# Reading a nanobody interface with an SCP-2 family protein

The starting design is a nanobody that sits across a helix, a loop and a short strand of its target, an SCP-2 sterol transfer family protein from Alphaproteobacteria. All structures and binding effects here are inferred by computation rather than observed.

Starting nanobody: DVQLVESGGGLVQAGGSLRLSCAASGFTGIIYRSYWGRQAPGKGREWVSDIDAEGGDTYYASSVKGRFTISRDNAKNTLYLQMNNLKPEDTALYYCYKSIDQGGSAMLVWGQGTQVTVSS

Target: MKELRCILFTDLEVLAAILDRRRKLNEPLPDGQVTGLRLEMSQGTRCTLLIDGGKHSLTIPEAELQAALLAHCMTKKVPLPAEADKSVYLIRGRATLMMTMNFNKSARLVSMVEERADSLPH

This is the structural model for those sequences.
């Protein structure tokens, strides 16, 4: 038995999530006008910020994008089950946080993985 | 084109107050968040405060909390920063920036900044 939850983000929400996480980590903000945002799914989901009409760009790797979206959900008090598998996809051009709960995990598999429990952010 | 113009900077003695303004022009879309930042000489850019589009949620850096107040006037398309009990360490170029939707594009737009100098 599986449960699937999808959270869709507007491009504005994606941009704000990236800015907010970089601020919290004291990482550099874009040093120019962000004039566009491109989301692509090739080998994972990545976000490219277009700077000064495309003269420069800043690529946000999938891991940063996922962490930013998760942190944004926590700020908005959206429930994030710790045991859910979480990934980022594009659905109709929108960044989508997909969460899957699998209630039928094998007991043998669980015991072999127990000491390596993932530390995905809440 | 969207432009952000700051005003209200100047020279003030420690303990004094200033009110900064950020006027938006050329805007036809949705503002998602509005921010104040500052940059002291020889230092990187520092986030100061932000407010959501609806004005419900305000946030402040710990160094200014209780002294600075962010607000907005939707009728005038103007963002404000009330700065009280100013200290020499508040000396910086203060600038606003906004995350907006303009013509279907997500944008981050920066102002040029207004200088605040606090003398001891």
């Amino acid at each position: 038995m599986k449960e699937l939850r999808c959270i869709l983000f507007t491009d504005l929400e994606v941009l704000a999530a990236i800015l907010d996480r970089r601020r919290k980590l004291n990482e550099p903000l874009p040093d120019g006008q962000v004039t566009g945002l491109r989301l692509e799914m090739s080998q994972g989901t990545r976000c490219t910020l277009l700077i000064d009409g495309g003269k420069h760009s800043l690529t946000i790797p999938e891991a940063e994008l996922q962490a930013a979206l998760l942190a944004h959900c926590m700020t908005k008090k959206v429930p994030l089950p710790a045991e859910a598998d979480k990934s980022v996809y594009l659905i109709r051009g929108r960044a989508t946080l997909m969460m899957t709960m699998n209630f039928n995990k094998s007991a043998r598999l669980v015991s072999m993985v127990e000491e390596r429990a993932d530390s995905l952010p809440h | 084109d969207v432009q952000l113009v700051e005003s209200g900077g100047g020279l003030v003695q420690a303990g004094g107050s200033l009110r900064l303004s950020c006027a938006a022009s050329g805007f036809t879309g949705i503002i998602y968040r509005s921010y104040w930042g500052r940059q002291a000489p020889g230092k990187g850019r520092e986030w100061v405060s932000d407010i959501d589009a609806e004005g419900g949620d305000t946030y402040y850096a710990s160094s200014v909390k209780g002294r600075f107040t962010i607000s907005r006037d939707n009728a005038k398309n103007t963002l404000y920063l009330q700065m009280n009990n100013l200290k020499p360490e508040d000396t910086a170029l203060y600038y606003c920036y906004k995350s907006i939707d303009q013509g279907g594009s997500a944008m981050l737009v920066w102002g040029q900044g207004t200088q605040v100098t606090v003398s001891s």

Numbering runs sequentially along each chain, without an antibody scheme. Binder Tyr32, Trp47, Asp101 and Ala106 rest on the target helix that includes Asp11 through Arg23. Binder Arg45, Tyr97 and Trp110 meet the following loop. At the strand, binder Met107 lies against target Thr35, and binder Leu108 pairs its backbone with target Val34.

Each mutant is built from and compared with the reference, the best design so far.

## The helix, the loop and the strand

Problem: Binder Arg33, in CDR1, has no steady contact with the target. Would you expect R33K to loosen the binder's hold?

Solution: No, the predicted hold tightens, and this mutant becomes the reference. Lys33 forms a salt bridge with target Asp20, and binder Asp52 gains one with target Lys76. The shorter lysine may place its positive charge more comfortably beside the helix's carboxylate.

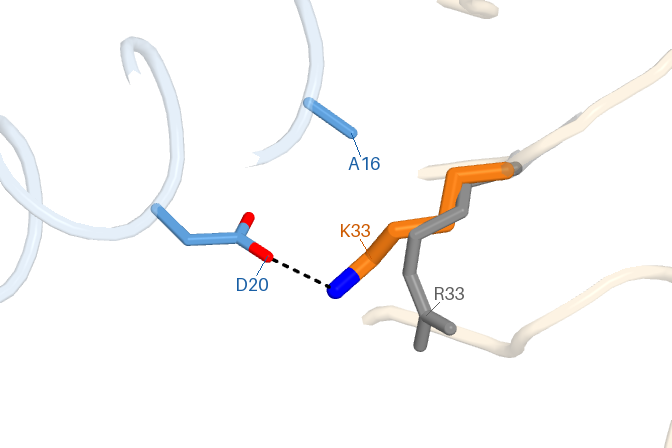
R33K beside target Ala16 and Asp20, with the old side chain gray, the new one orange and target residues blue. Here and below, any dashes link polar atoms that lie close in one sampled model; the discussion ignores those that don't recur across predictions.

Problem: Binder Met107, in CDR3, lies against target Thr35. Does M107Y do anything to binding at all?

Solution: Yes, it greatly weakens predicted binding, so Met107 stays. Tyrosine still meets target Thr35, and the contacts do not explain the loss. Perhaps a rigid ring adapts less well to the strand than flexible methionine.

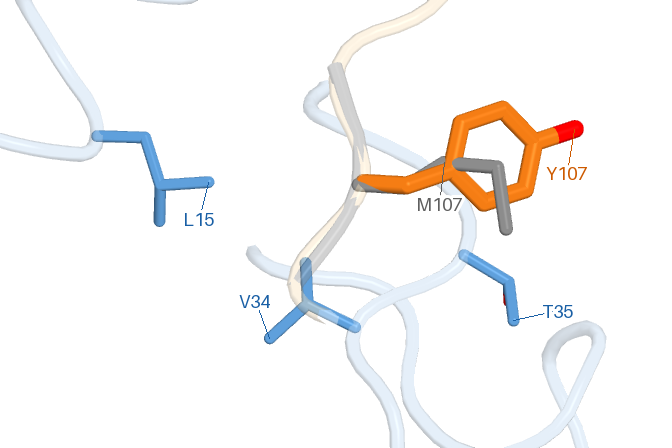
M107Y with target Leu15, Val34 and Thr35.

Problem: Binder Tyr97, in CDR3, only grazes target Leu29 in the reference. Is the binder improved by Y97L?

Solution: It appears so: computed binding improves, and Leu97 is carried forward. Its own contact remains light, but binder Arg45 now meets target Leu29 and forms a salt bridge with target Asp31. Binder Lys33 also comes near the like-charged target Arg23. The smaller side chain may let the framework settle against the loop, outweighing that repulsion.

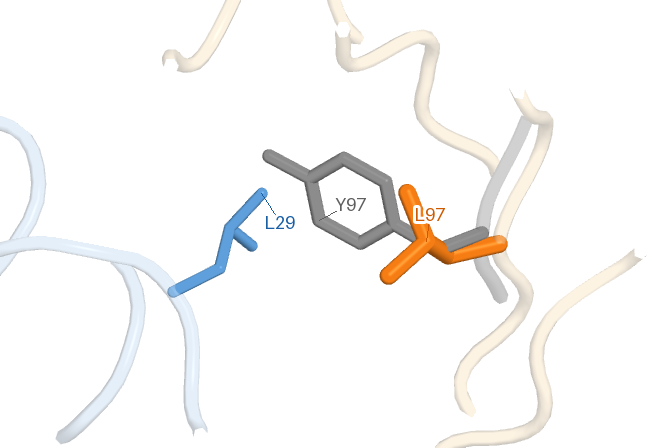
Y97L next to target Leu29.

## The CDR3 surface

Problem: Binder Ala106 nestles against target Asp11 and Leu12. In plain terms, does A106Y help or harm binding?

Solution: It harms predicted binding severely, and the reference stands. The mutant cannot be reliably placed on the target, so its contacts are unknown. A space that suits a methyl group probably cannot take an aromatic ring.

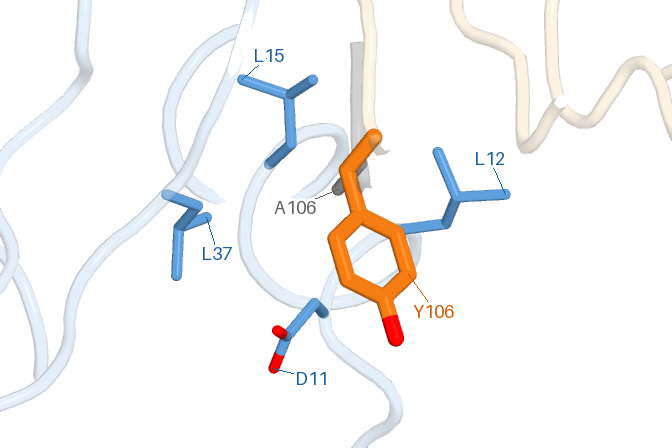
A106Y among target Asp11, Leu12, Leu15 and Leu37.

Problem: Binder Leu108 touches target Leu19, Pro30 and Val34, while binder Val109 brushes target Gln33. Would you expect L108V with V109H to loosen the hold?

Solution: Yes, the modelled hold is far looser, and neither mutation is kept. Val108 retains its packing and backbone hydrogen bond with target Val34, but exchanges target Leu19 and Pro30 for Leu15. His109 hydrogen-bonds to target Gln33. Valine may be too short for this hydrophobic patch, although the effects of the mutations cannot be separated.

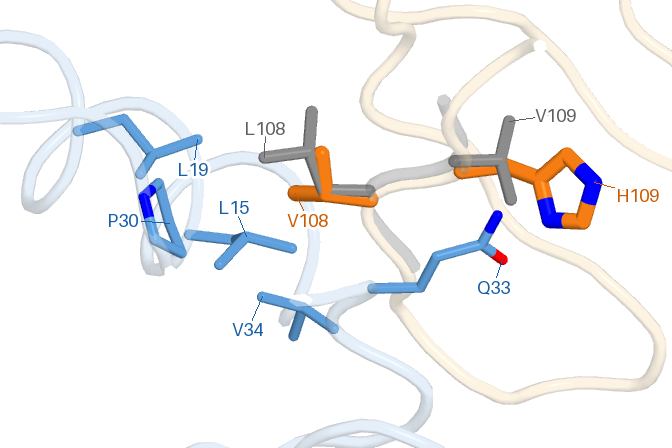
L108V and V109H with target Leu15, Leu19, Pro30, Gln33 and Val34.

Problem: Binder Leu97 makes only glancing contact with target Leu29. Does L97W change binding at all?

Solution: Yes, predicted binding becomes much weaker, so Leu97 remains. Trp97 packs more fully against target Leu29, and binder Trp110 gains a backbone hydrogen bond to target Gln33. However, binder Arg45 loses its salt bridge with target Asp31, and binder Tyr95 leaves target Leu29. Since leucine outranks both tyrosine and tryptophan, bulk here probably disturbs the neighbors.

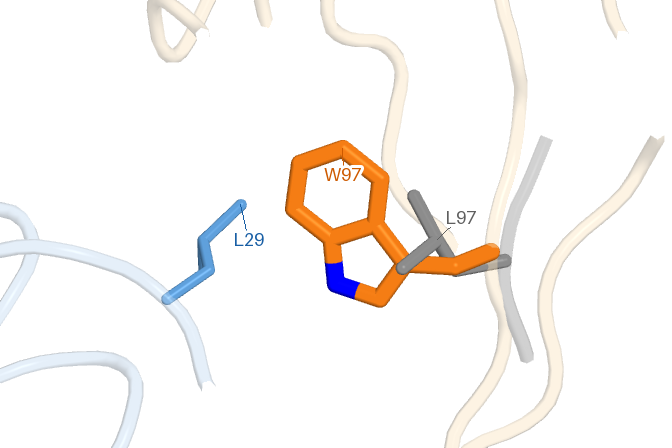
L97W next to target Leu29.

Problem: The methyl group of binder Ala106 meets target Asp11 and Leu12. Is the binder improved by A106D?

Solution: It appears not; computed binding worsens sharply, and alanine stays. No dependable bound arrangement emerges. Aspartate may crowd the site, and its charge could also repel target Asp11.

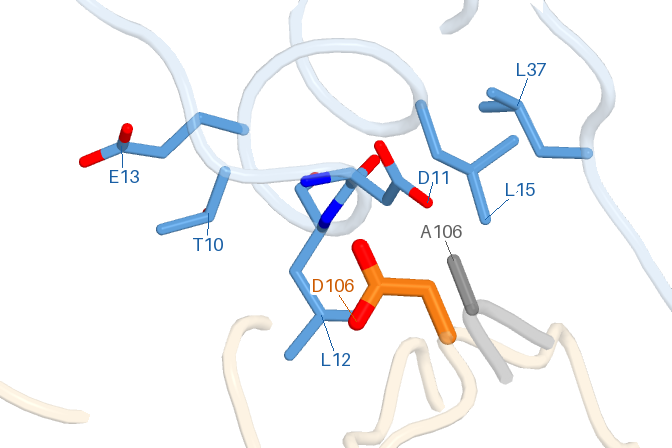
A106D laid onto the reference's pose, near target Asp11, Leu12, Glu13 and Leu15.

Problem: Binder Leu108 sits among target Leu19, Pro30 and Val34. Does L108W help or harm binding?

Solution: It does great harm in the prediction and is dropped. Trp108 keeps those contacts and the backbone hydrogen bond, and also reaches target Leu15 and Leu29. Binder Tyr35 gains a hydrogen bond to target Asp20. These added contacts do not account for the decline, though the large ring may strain the fit.

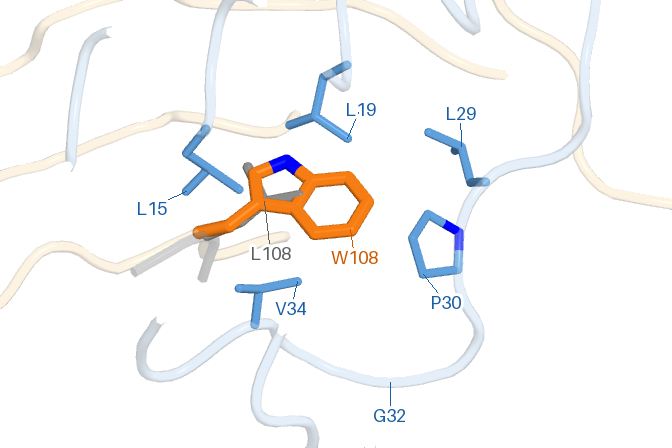
L108W among target Leu15, Leu19, Leu29, Pro30 and Val34.

## The helix face and its margins

Problem: Binder Ile30, in CDR1, skims target Leu12, and binder Ala106 rests on target Asp11 and Leu12. Would you expect I30K with A106D to loosen the hold?

Solution: Yes, the predicted hold loosens greatly, and the reference is unchanged. The model finds no trustworthy placement for this mutant. A106D alone already causes a large loss, so the pair says little about Lys30.

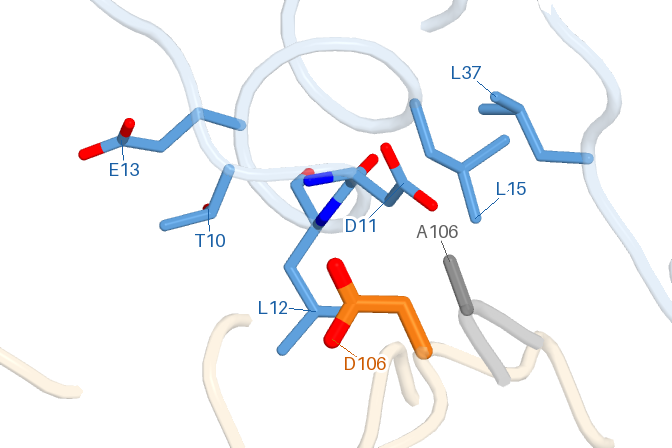
A106D in the double mutant, laid onto the reference's pose near target Asp11, Leu12, Glu13 and Leu15.

Problem: Binder Tyr59, in CDR2, leans on target Arg23. Does Y59L have any effect on binding?

Solution: Yes, it weakens computed binding, so Tyr59 is retained. Leucine still touches target Arg23, but binder Arg45 loses its packing with target Leu29, and binder Trp47 its hydrogen bond to the backbone of target Glu27. An aromatic face probably suits arginine's flat, charged group better and may steady the nearby framework.

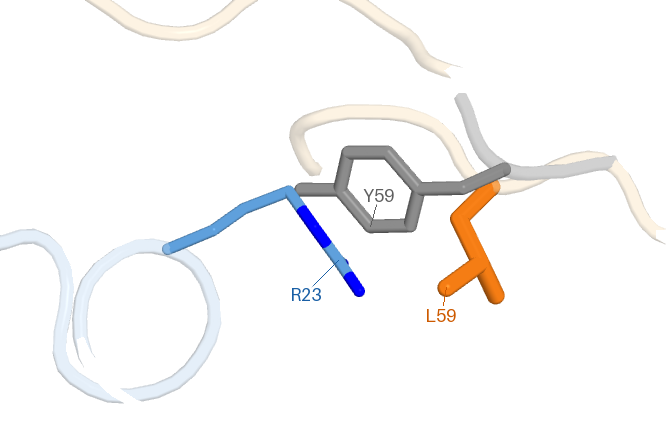
Y59L beside target Arg23.

Problem: Binder Leu108 contacts target Leu19 and Pro30 while pairing with target Val34. Is the binder improved by L108D?

Solution: It appears not; predicted binding is far worse, and leucine stays. How this mutant would dock is uncertain. Burying a carboxylate among nonpolar residues is likely costly. Together with the valine and tryptophan mutants, this suggests that the site needs both hydrophobicity and a particular size.

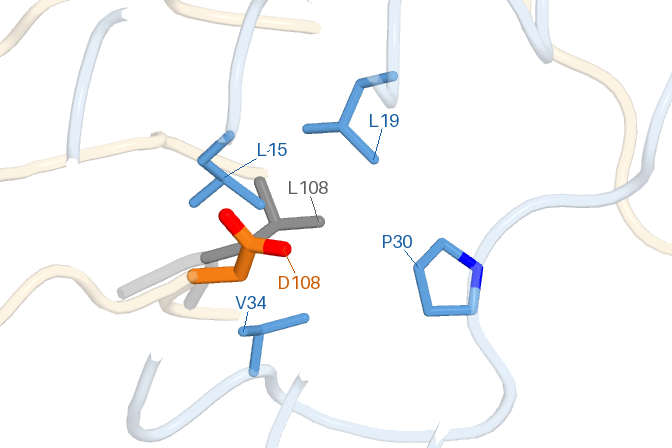
L108D laid onto the reference's pose, with target Leu15, Leu19, Pro30 and Val34.

Problem: In CDR3, binder Ser99 lightly touches target Leu12 and Leu15, and binder Ser105 just reaches target Thr35. Does S99L with S105I help or harm binding?

Solution: It helps predicted binding, and the double mutant becomes the reference. Leu99 packs against target Leu12, Leu15 and Ala16, whereas Ile105 only brushes target Thr35 and Gly36. Covering the helix's nonpolar face with leucine is a plausible explanation, but neither mutation is tested alone, so the credit belongs to the pair.

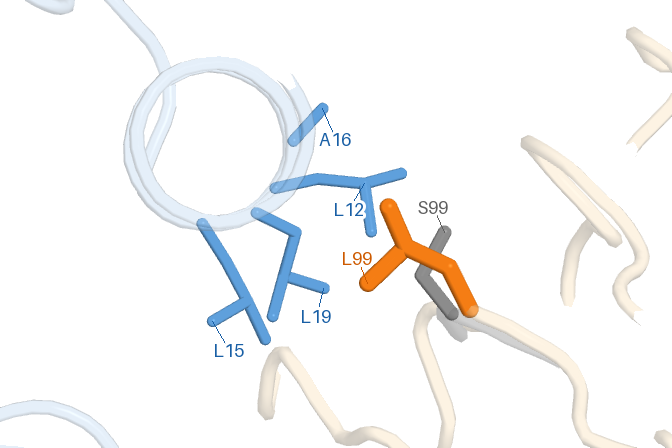
S99L with target Leu12, Leu15, Ala16 and Leu19.

Problem: Binder Gly55, in CDR2, makes no lasting target contact. Would you expect G55D to loosen the hold?

Solution: No, the computed hold is about the same, and the reference keeps glycine. Asp55 grazes target Lys76, the salt bridge from binder Asp52 to that lysine reappears, and binder Arg45 packs against target Asp31. Charge pairs at the rim may gain little because water competes for them.

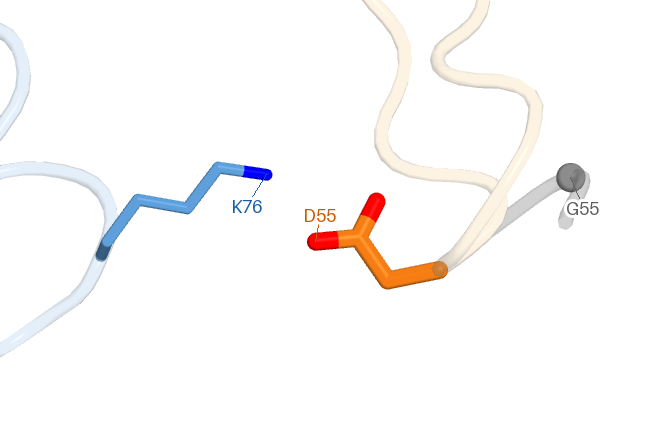
G55D near target Lys76, with the reference laid onto the mutant's pose.

Problem: Binder Ala106 still sits against target Asp11 and Leu12. Does A106K do anything to binding?

Solution: Yes, it weakens modelled binding greatly and is not kept. Lys106 touches the same residues without forming a salt bridge to target Asp11. Binder Arg45 gains packing with target Asp31, while binder Ile30 loses target Leu12. Aromatic, acidic and basic replacements all fare poorly, which points to size as the likely limit.

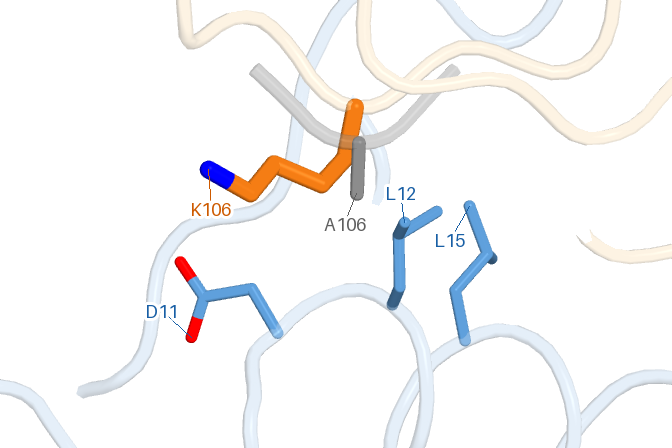
A106K with target Asp11, Leu12 and Leu15.

Problem: Binder Tyr32 covers target Leu12, Glu13 and Ala16, and binder Leu99 meets target Leu12, Leu15 and Ala16. Is the binder improved by Y32I with L99Y?

Solution: It appears not; predicted binding falls steeply, and both mutations are discarded. The complex is too uncertain for contacts to be read. Removing the ring at position 32 may leave a gap, and adding one at 99 may crowd the helix, but either or both could be responsible.

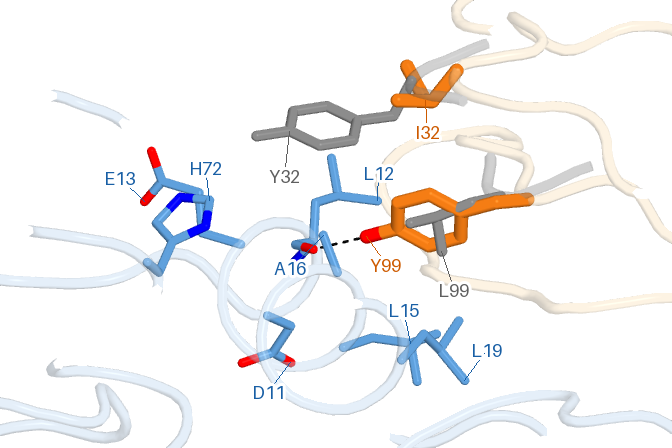
Y32I and L99Y with target Leu12, Glu13, Leu15, Ala16 and their neighbors.

## The whole interface

The best design overall carries R33K, Y97L, S99L and S105I. It is predicted to bind far better than the start, with a confidently modelled interface.

Final nanobody: DVQLVESGGGLVQAGGSLRLSCAASGFTGIIYKSYWGRQAPGKGREWVSDIDAEGGDTYYASSVKGRFTISRDNAKNTLYLQMNNLKPEDTALYYCLKLIDQGGIAMLVWGQGTQVTVSS

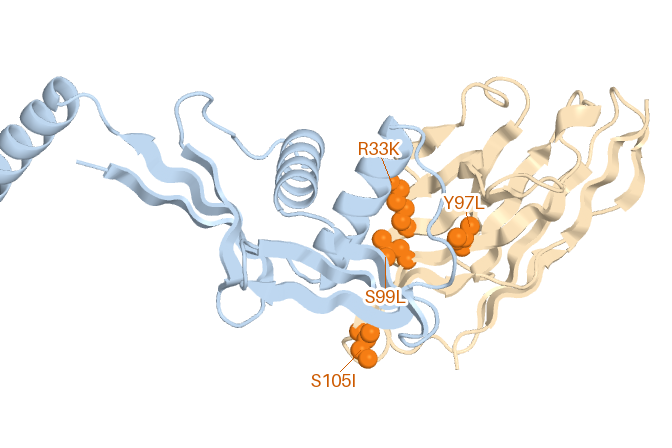
The final complex, with the target pale blue, the binder pale orange and side chains that differ from the start as orange spheres.

The predictions favor well-fitted nonpolar cover for target Leu12, Leu15, Ala16 and Leu19. Binder Tyr32, Leu99 and Leu108 supply much of it, helped by Ile30 and Trp47, although Leu99 is supported only in combination with Ile105. Leu108 also pairs its backbone with target Val34, next to a flexible Met107. Position 106 favors tiny alanine, and position 97 a leucine that appears to let binder Arg45 settle on the loop, which binder Trp110 also holds.

On the polar part of the helix, the favored design pairs binder Lys33 with target Asp20 and surrounds target Arg23 with the binder's acidic Asp50 and aromatic Trp47 and Tyr59.

The predictions argue against enlarging binder position 106, placing aromatic rings at 97 or 107, removing the ring at 59, and putting charge or extra bulk at 108. Shortening 108 is also suspect. On this target, they favor side chains that fit their space over those that simply touch more residues.